Designing a minibinder for a Bacillota spore coat protein

The target is a spore coat protein from Bacillota, or possibly one domain of it. Its site is a mostly helical surface mixing hydrophobic and polar side chains. Structures and binding outcomes here all come from evaluating computer models, not from measurement.

Target sequence: MAGKMTDQDIANTILNDYKFMCSSLNTYITEAQNVSLRNDYISILQNSYQIQKEIFDTMNKKGWYEIKPADVSDIAKAQNQYANIQL

The starting binder has 68 residues and meets the site with two helices: DDTSEDISRFLRQLKEDLIIALSLPEKHPKIEKDSEASAIKREKFREGLQEAYKRYKVLKANFDANNQ

Each candidate carries several swaps and is compared with the reference, the best design so far. Residues belong to the binder unless marked as the target's.

Assume R9I+L14G+A52G is introduced. R9 forms a salt bridge with target E54, L14 rests against target I14 and Y18, and A52 grazes target D17. Is binding predicted to drop? Yes, sharply. The salt bridge disappears and G14 keeps only a backbone hydrogen bond. Glycine offers no side chain to bury, and two glycines may also loosen the helices.

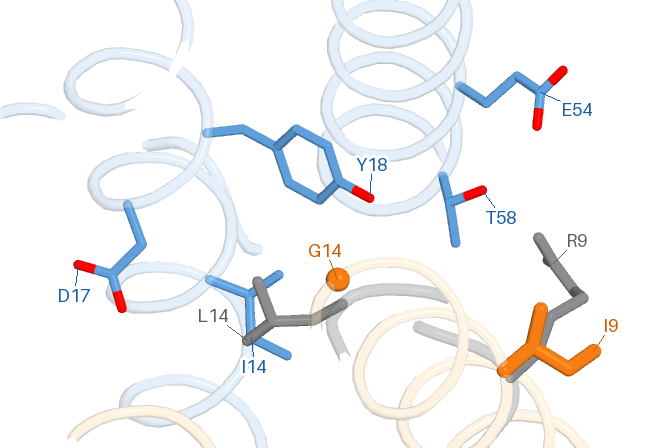
L14G and R9I near target I14, Y18 and E54, with old side chains gray, new ones orange and target residues blue. The close-ups each come from a single predicted structure, whose polar contacts are dashed; the description keeps to bonds found in a majority of the models.

True or false: L14Y+F45K+N62Q would cost the binder some binding. Besides L14, this replaces F45, which covers target F20, S24, L25 and Y41, and N62, which hydrogen-bonds to the backbone of target M5. True, the predicted loss is large. Y14 adds contact with target D17, but K45 shifts to target T27 and Y28, and Q62 loses the backbone bond. Those losses may outweigh the gain.

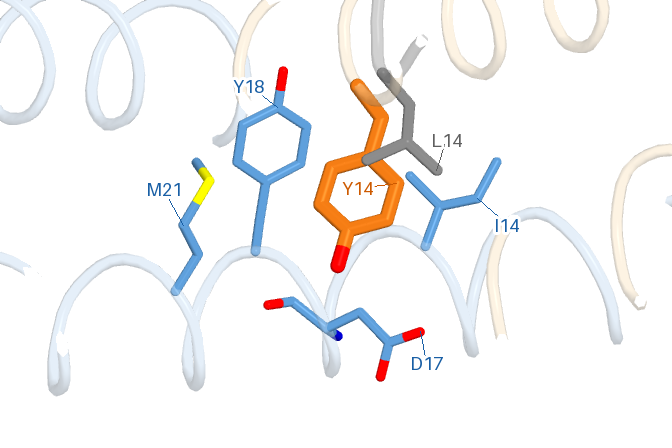
L14Y beside target I14, D17, Y18 and M21.

Would H28Q+S35L+N67K bind better or worse than the reference? H28 hydrogen-bonds to target S36 and D40, while S35 and N67 only brush the target. Far worse, by prediction. The candidate has no reliable placement on the target, so its contacts cannot explain why.

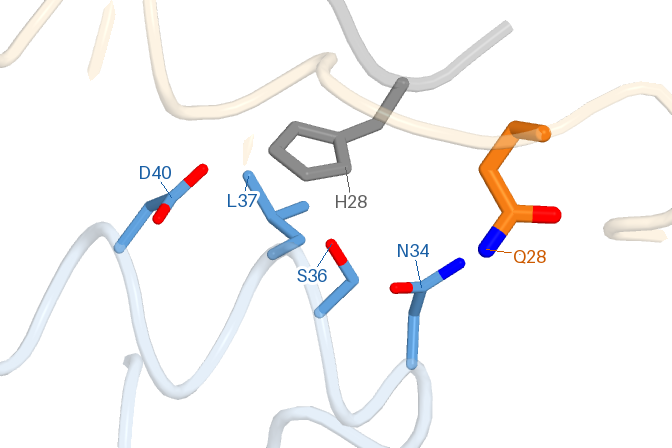
H28Q, overlaid on the earlier pose, near target S36, L37 and D40.

Is I7G+I20V+L59E harmful or helpful? I7 contacts target D7, A11 and W64, I20 meets target I44, and L59 lies against target M5, I10 and T13. Very harmful, the prediction says, with no dependable binding arrangement. Shrinking two hydrophobic side chains and charging a third plausibly removes too much nonpolar contact.

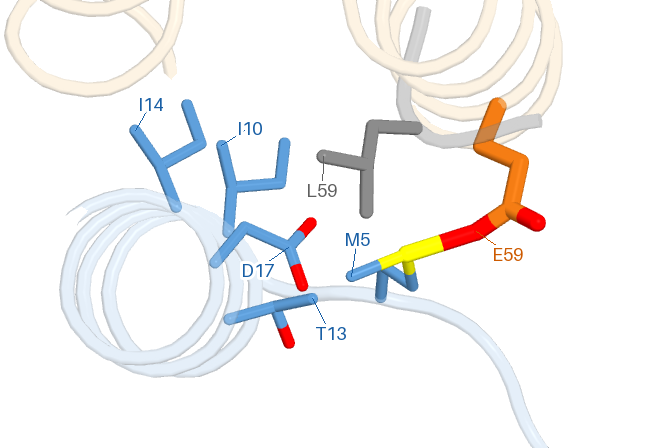
L59E near target M5, I10 and T13.

Suppose I7N+L11F+I31V is made, changing I7 along with L11, which touches target I14, and I31, which touches target L37. Should predicted binding fall? Yes, steeply, and the docking becomes uncertain. A polar residue at 7 or a bulky ring at 11 could disturb the fit.

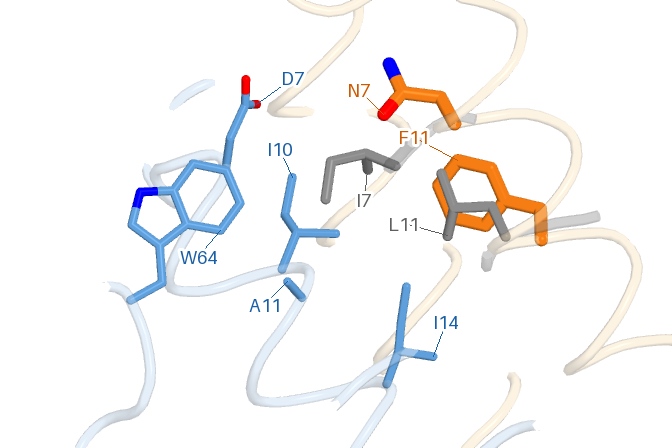
I7N and L11F, overlaid on the earlier pose, near target D7, A11, I14 and W64.

True or false: L18F+R42F+G48I would weaken binding. R42 leans on target Y28, while L18 and G48 skim target M21 and F20, respectively. True, predicted binding declines. All three new residues contact those same partners, but I7 loses target A11 and N62 loses its backbone bond. Added bulk may shift the binder at the expense of distant contacts.

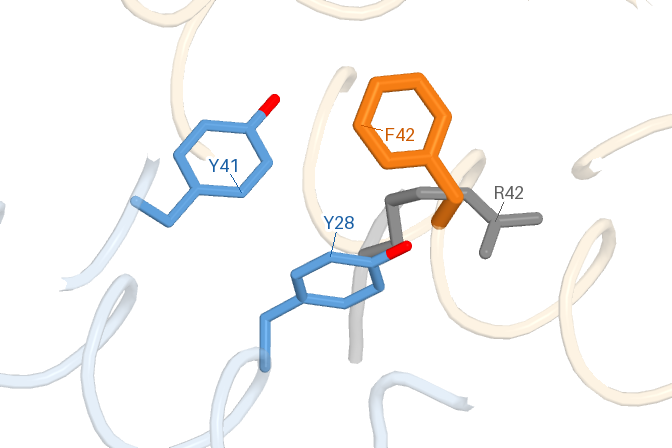
R42F near target Y28 and Y41.

Would I7W+L24Y+N66S do better or worse? Alongside I7, it replaces L24, nestled among target L37, D40 and Y41, and N66, which bonds to the backbone of target M5. Much worse in the model, which finds no convincing pose. The large rings may not fit where the smaller side chains did.

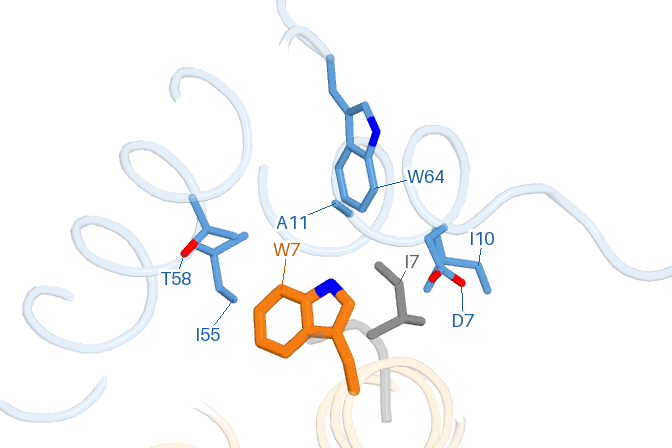
I7W near target D7, A11 and W64.

Does L14E+L18E+F63L harm or help? L14 sits against target I14 and Y18, L18 skims target M21, and F63 grazes target D7 and I10. It does great predicted harm and leaves the placement unresolved. Burying carboxylates against a largely hydrophobic patch near target D17 is probably costly.

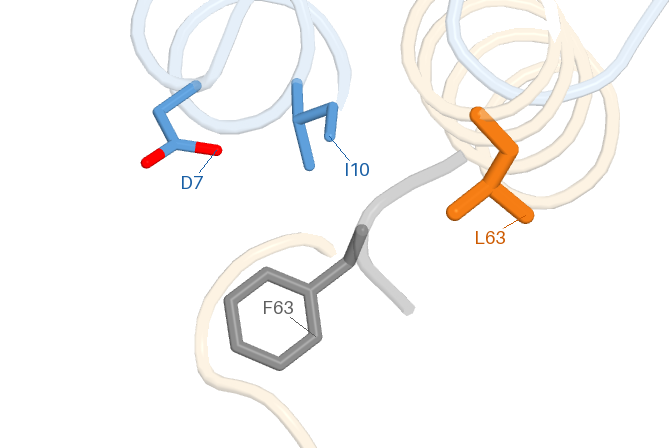
F63L, overlaid on the earlier pose, near target D7 and I10.

Assume F10W+K41R+F45H is introduced. F10 lies against target I14, I55 and T58, K41 pairs with target E31, and F45 covers the patch around target S24. Is binding predicted to drop? No, it is predicted to rise, and this becomes the reference. W10 keeps the old partners, adds target A11 and hydrogen-bonds to target E54. H45 bonds to target S24 and T27 and touches target Y28, while both R41 and R42 form salt bridges with target E31. Rings that also hydrogen-bond seem to suit these partly polar patches, though no swap can be credited alone.

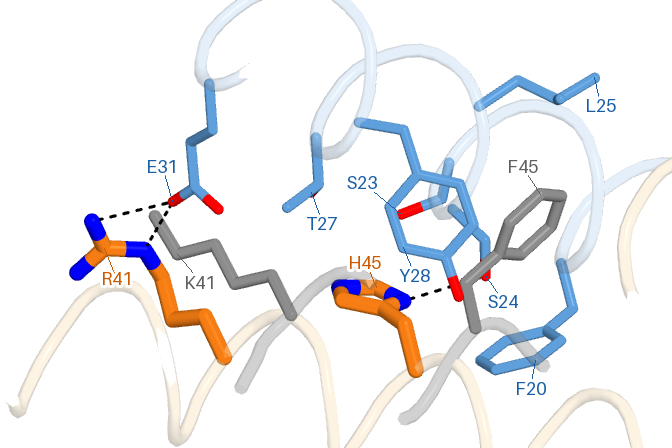
F45H and K41R near target S24, T27, Y28 and E31.

True or false: Q13K+L14Y+H45K would sacrifice binding. Q13 touches target I51 and bonds through a backbone hydrogen bond with target Y18, L14 contacts target I14 and Y18, and H45 bonds to target S24 and T27. True, much predicted binding is lost. K45 makes neither histidine bond, K13 loses its bond, and Y14 leaves target I14 for D17 and M21. Y14 and K45 have appeared only together, so their effects cannot be separated.

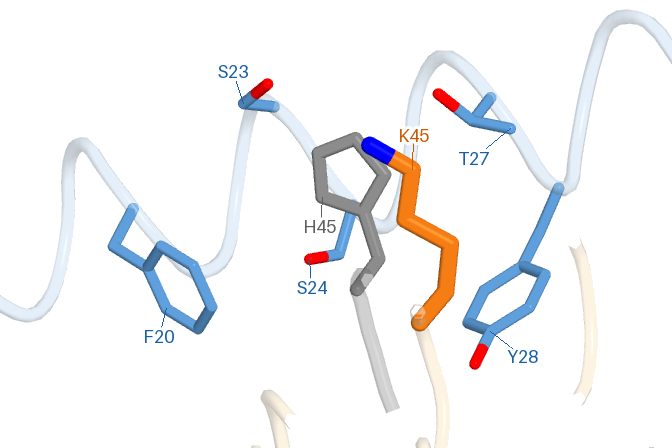
H45K near target S24, T27 and Y28.

Would I7L+W10Y+L59H bind better or worse? I7 now touches target D7, W10 spans target A11, I14, I55 and T58, and L59 meets target M5, I10 and T13. Far worse, as modelled. L7 gains contacts and Y10 finds new hydrogen bonds, but Y10 loses target A11, H59 loses target I10, and N62 loses its backbone bond. The fit near the target's N-terminus may be what suffers.

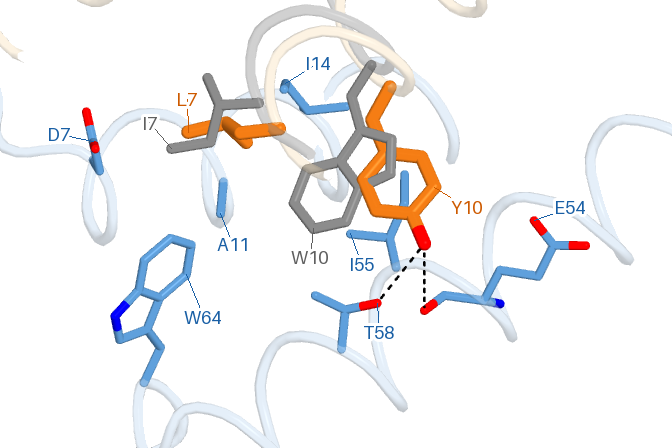
W10Y and I7L near target A11, I14, E54, T58 and W64.

Is R42F+R46Y+R55M harmful or helpful? R42 and R55 form salt bridges with target E31 and D17, respectively, and R46 shares a backbone hydrogen bond with target Y28. Harmful, according to the prediction. Y46 and M55 still touch the target, but both bridges vanish, as do the H45 hydrogen bonds. Nonpolar contact seems a poor substitute here.

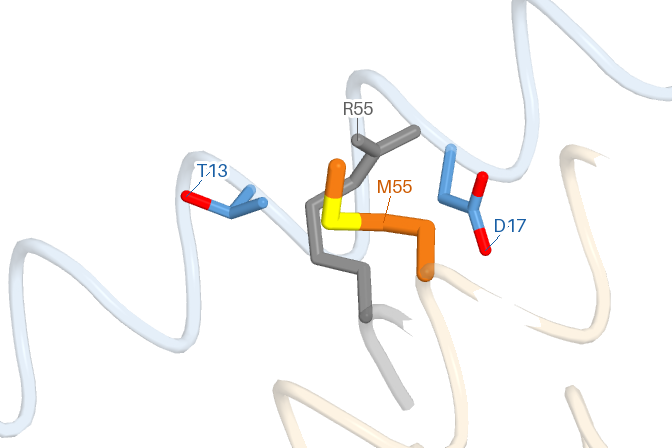
R55M beside target T13 and D17.

Imagine W10I+H28Y+L49T, which replaces the tryptophan, H28 beside target A32 and L37, and L49 amid target F20, M21, S24 and Y28. Is binding expected to drop? Yes, heavily. Y28 of the binder bonds to target D40, but I10 loses target A11 and E54, and T49 scarcely reaches target F20. The smaller side chains probably leave gaps.

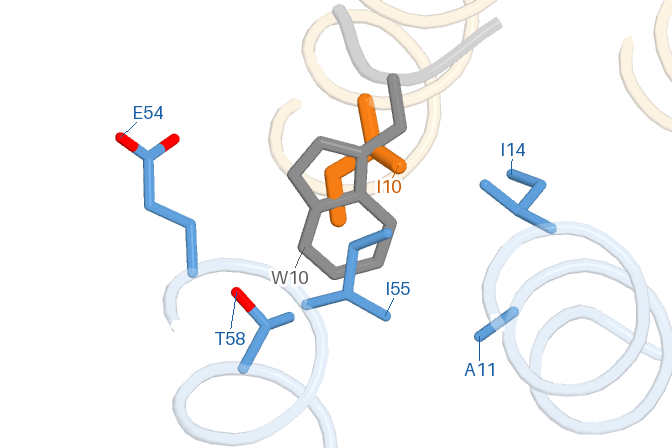
W10I near target A11, I14, E54 and I55.

True or false: L18M+E26D+R55Y would reduce binding. L18 now rests on target M21, E26 has no lasting partner, and R55 pairs with target D17. True, the computed loss is large. M18 hardly reaches its partner, and Y55 keeps target T13 but not the salt bridge, a likely contributor.

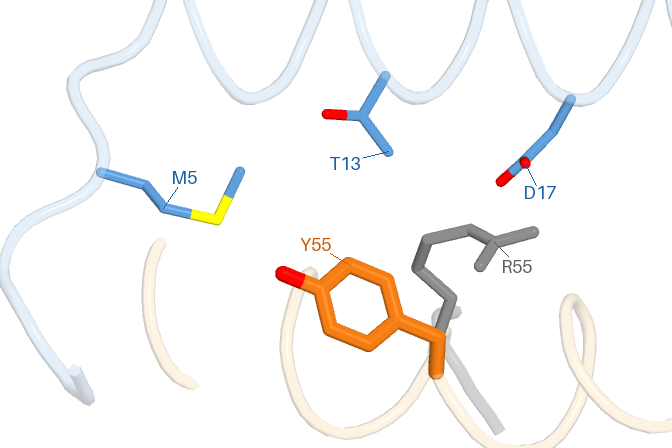
R55Y near target T13 and D17.

Would P25W+R55H+N66I fare better or worse? P25 makes no regular contact, R55 pairs with target D17, and N66 bonds to the backbone of target M5. Much worse, by prediction. W25 reaches target Y28 and H55 hydrogen-bonds to target D17, but the charge pair is gone, as are the backbone bonds from positions 62 and 66. The binder's end probably loses its anchorage.

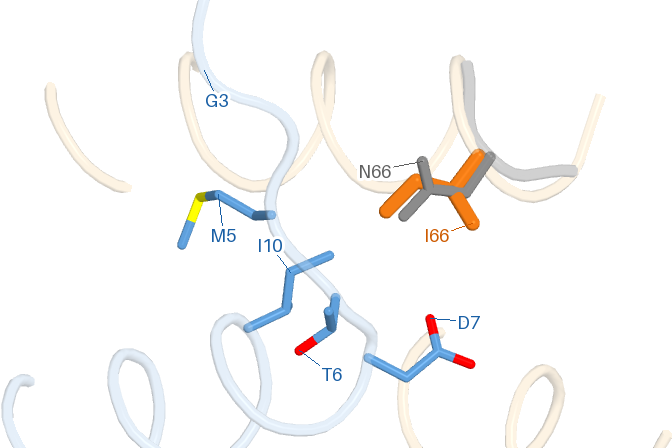
N66I near target G3, M5 and D7.

Is D17N+L18E+L49I harmful or helpful? Binder D17 hydrogen-bonds to target Y18, L18 touches target M21, and L49 lies amid target F20, M21, S24 and Y28. Strongly harmful in the model. N17 turns to target N47 and S48, I49 loses target F20, and E18 sits near target D17, where like charges presumably repel.

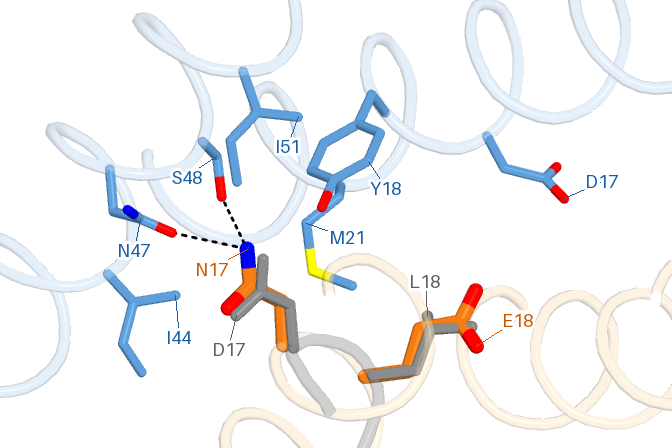
D17N and L18E near target D17, Y18, M21, N47 and S48.

Assume L18M+R42H+R46Y is introduced, changing L18 at target M21, R42 at target Y28 and E31, and R46 at target Y28. Does predicted binding drop? Yes, greatly. Y46 keeps the backbone bond, but H42 moves to target A32, M18 nearly loses contact, and H45 lets go of target S24. R42 may help hold this region in place.

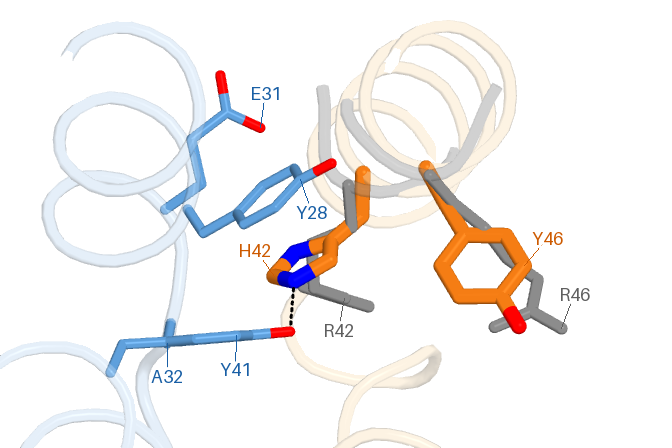
R42H and R46Y near target Y28, E31 and A32, with the old binder overlaid on the new pose.

True or false: I20K+P25S+K33N would cost some binding. I20 touches target I44, while P25 and K33 have no lasting partners. False, predicted binding improves, and this becomes the reference. K20 still meets target I44, S25 reaches target Y28, and N33 stays free. H28 gains a hydrogen bond to target Y41 and D17 one to target N47, although R42 loses its salt bridge. Removing proline may let the first helix settle better, but the swaps are not tested separately.

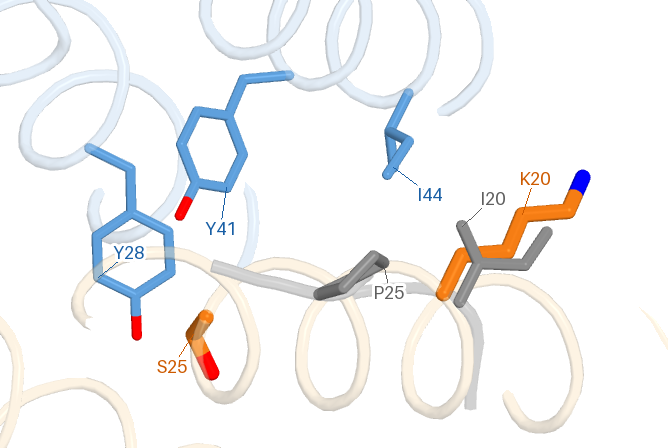
P25S and I20K near target Y28, Y41 and I44, with the old binder overlaid on the new pose.

Would H28Q+S38A+N62A bind better or worse? H28 bonds to target Y41, S38 touches target E31, and N62 bonds to the backbone of target K4 and M5. Neither, as predicted binding is about the same, so the reference stays. Q28 preserves the hydrogen bond, and both alanines keep contact. The N62 bonds appear dispensable here, and H28Q need not have caused the earlier large loss.

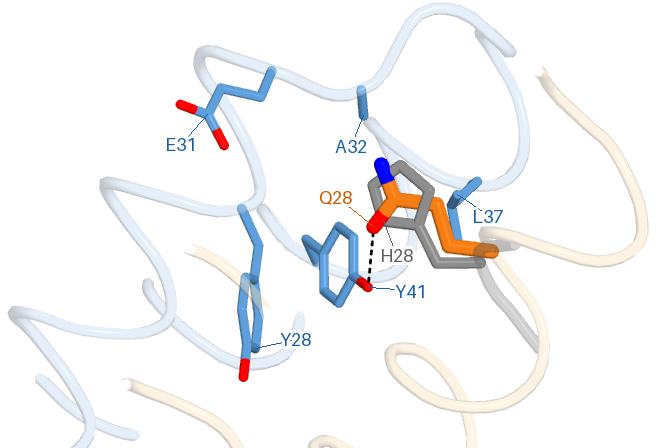
H28Q near target A32, L37 and Y41.

The best design carries F10W+I20K+P25S+K33N+K41R+F45H. It has a confidently modelled interface and is predicted to bind far better than the start: DDTSEDISRWLRQLKEDLIKALSLSEKHPKIENDSEASAIRREKHREGLQEAYKRYKVLKANFDANNQ

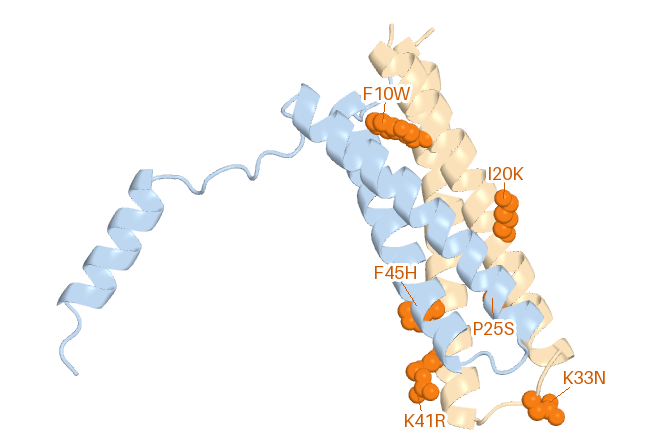
The final complex, with the target pale blue, the binder pale orange and changed side chains as orange spheres.

What does this target want? With the caution that swaps come in groups, the predictions favor hydrophobic side chains at binder positions 7, 14, 18, 24, 49 and 59, sized like the original isoleucine and leucines. They favor tryptophan at 10, covering target I14 and I55 while bonding to target E54, and histidine at 45 for target S24 and T27. Arginines at 9, 41 and 55 complement target E54, E31 and D17, R42 lies along target Y28, and N66 holds the target's N-terminal backbone. Positions 28, 38 and 62 appear more forgiving. The predictions argue against shrinking the hydrophobic anchors, placing acids at 14, 18 or 59, giving up the charge at 55, and adding bulk merely to gain contacts.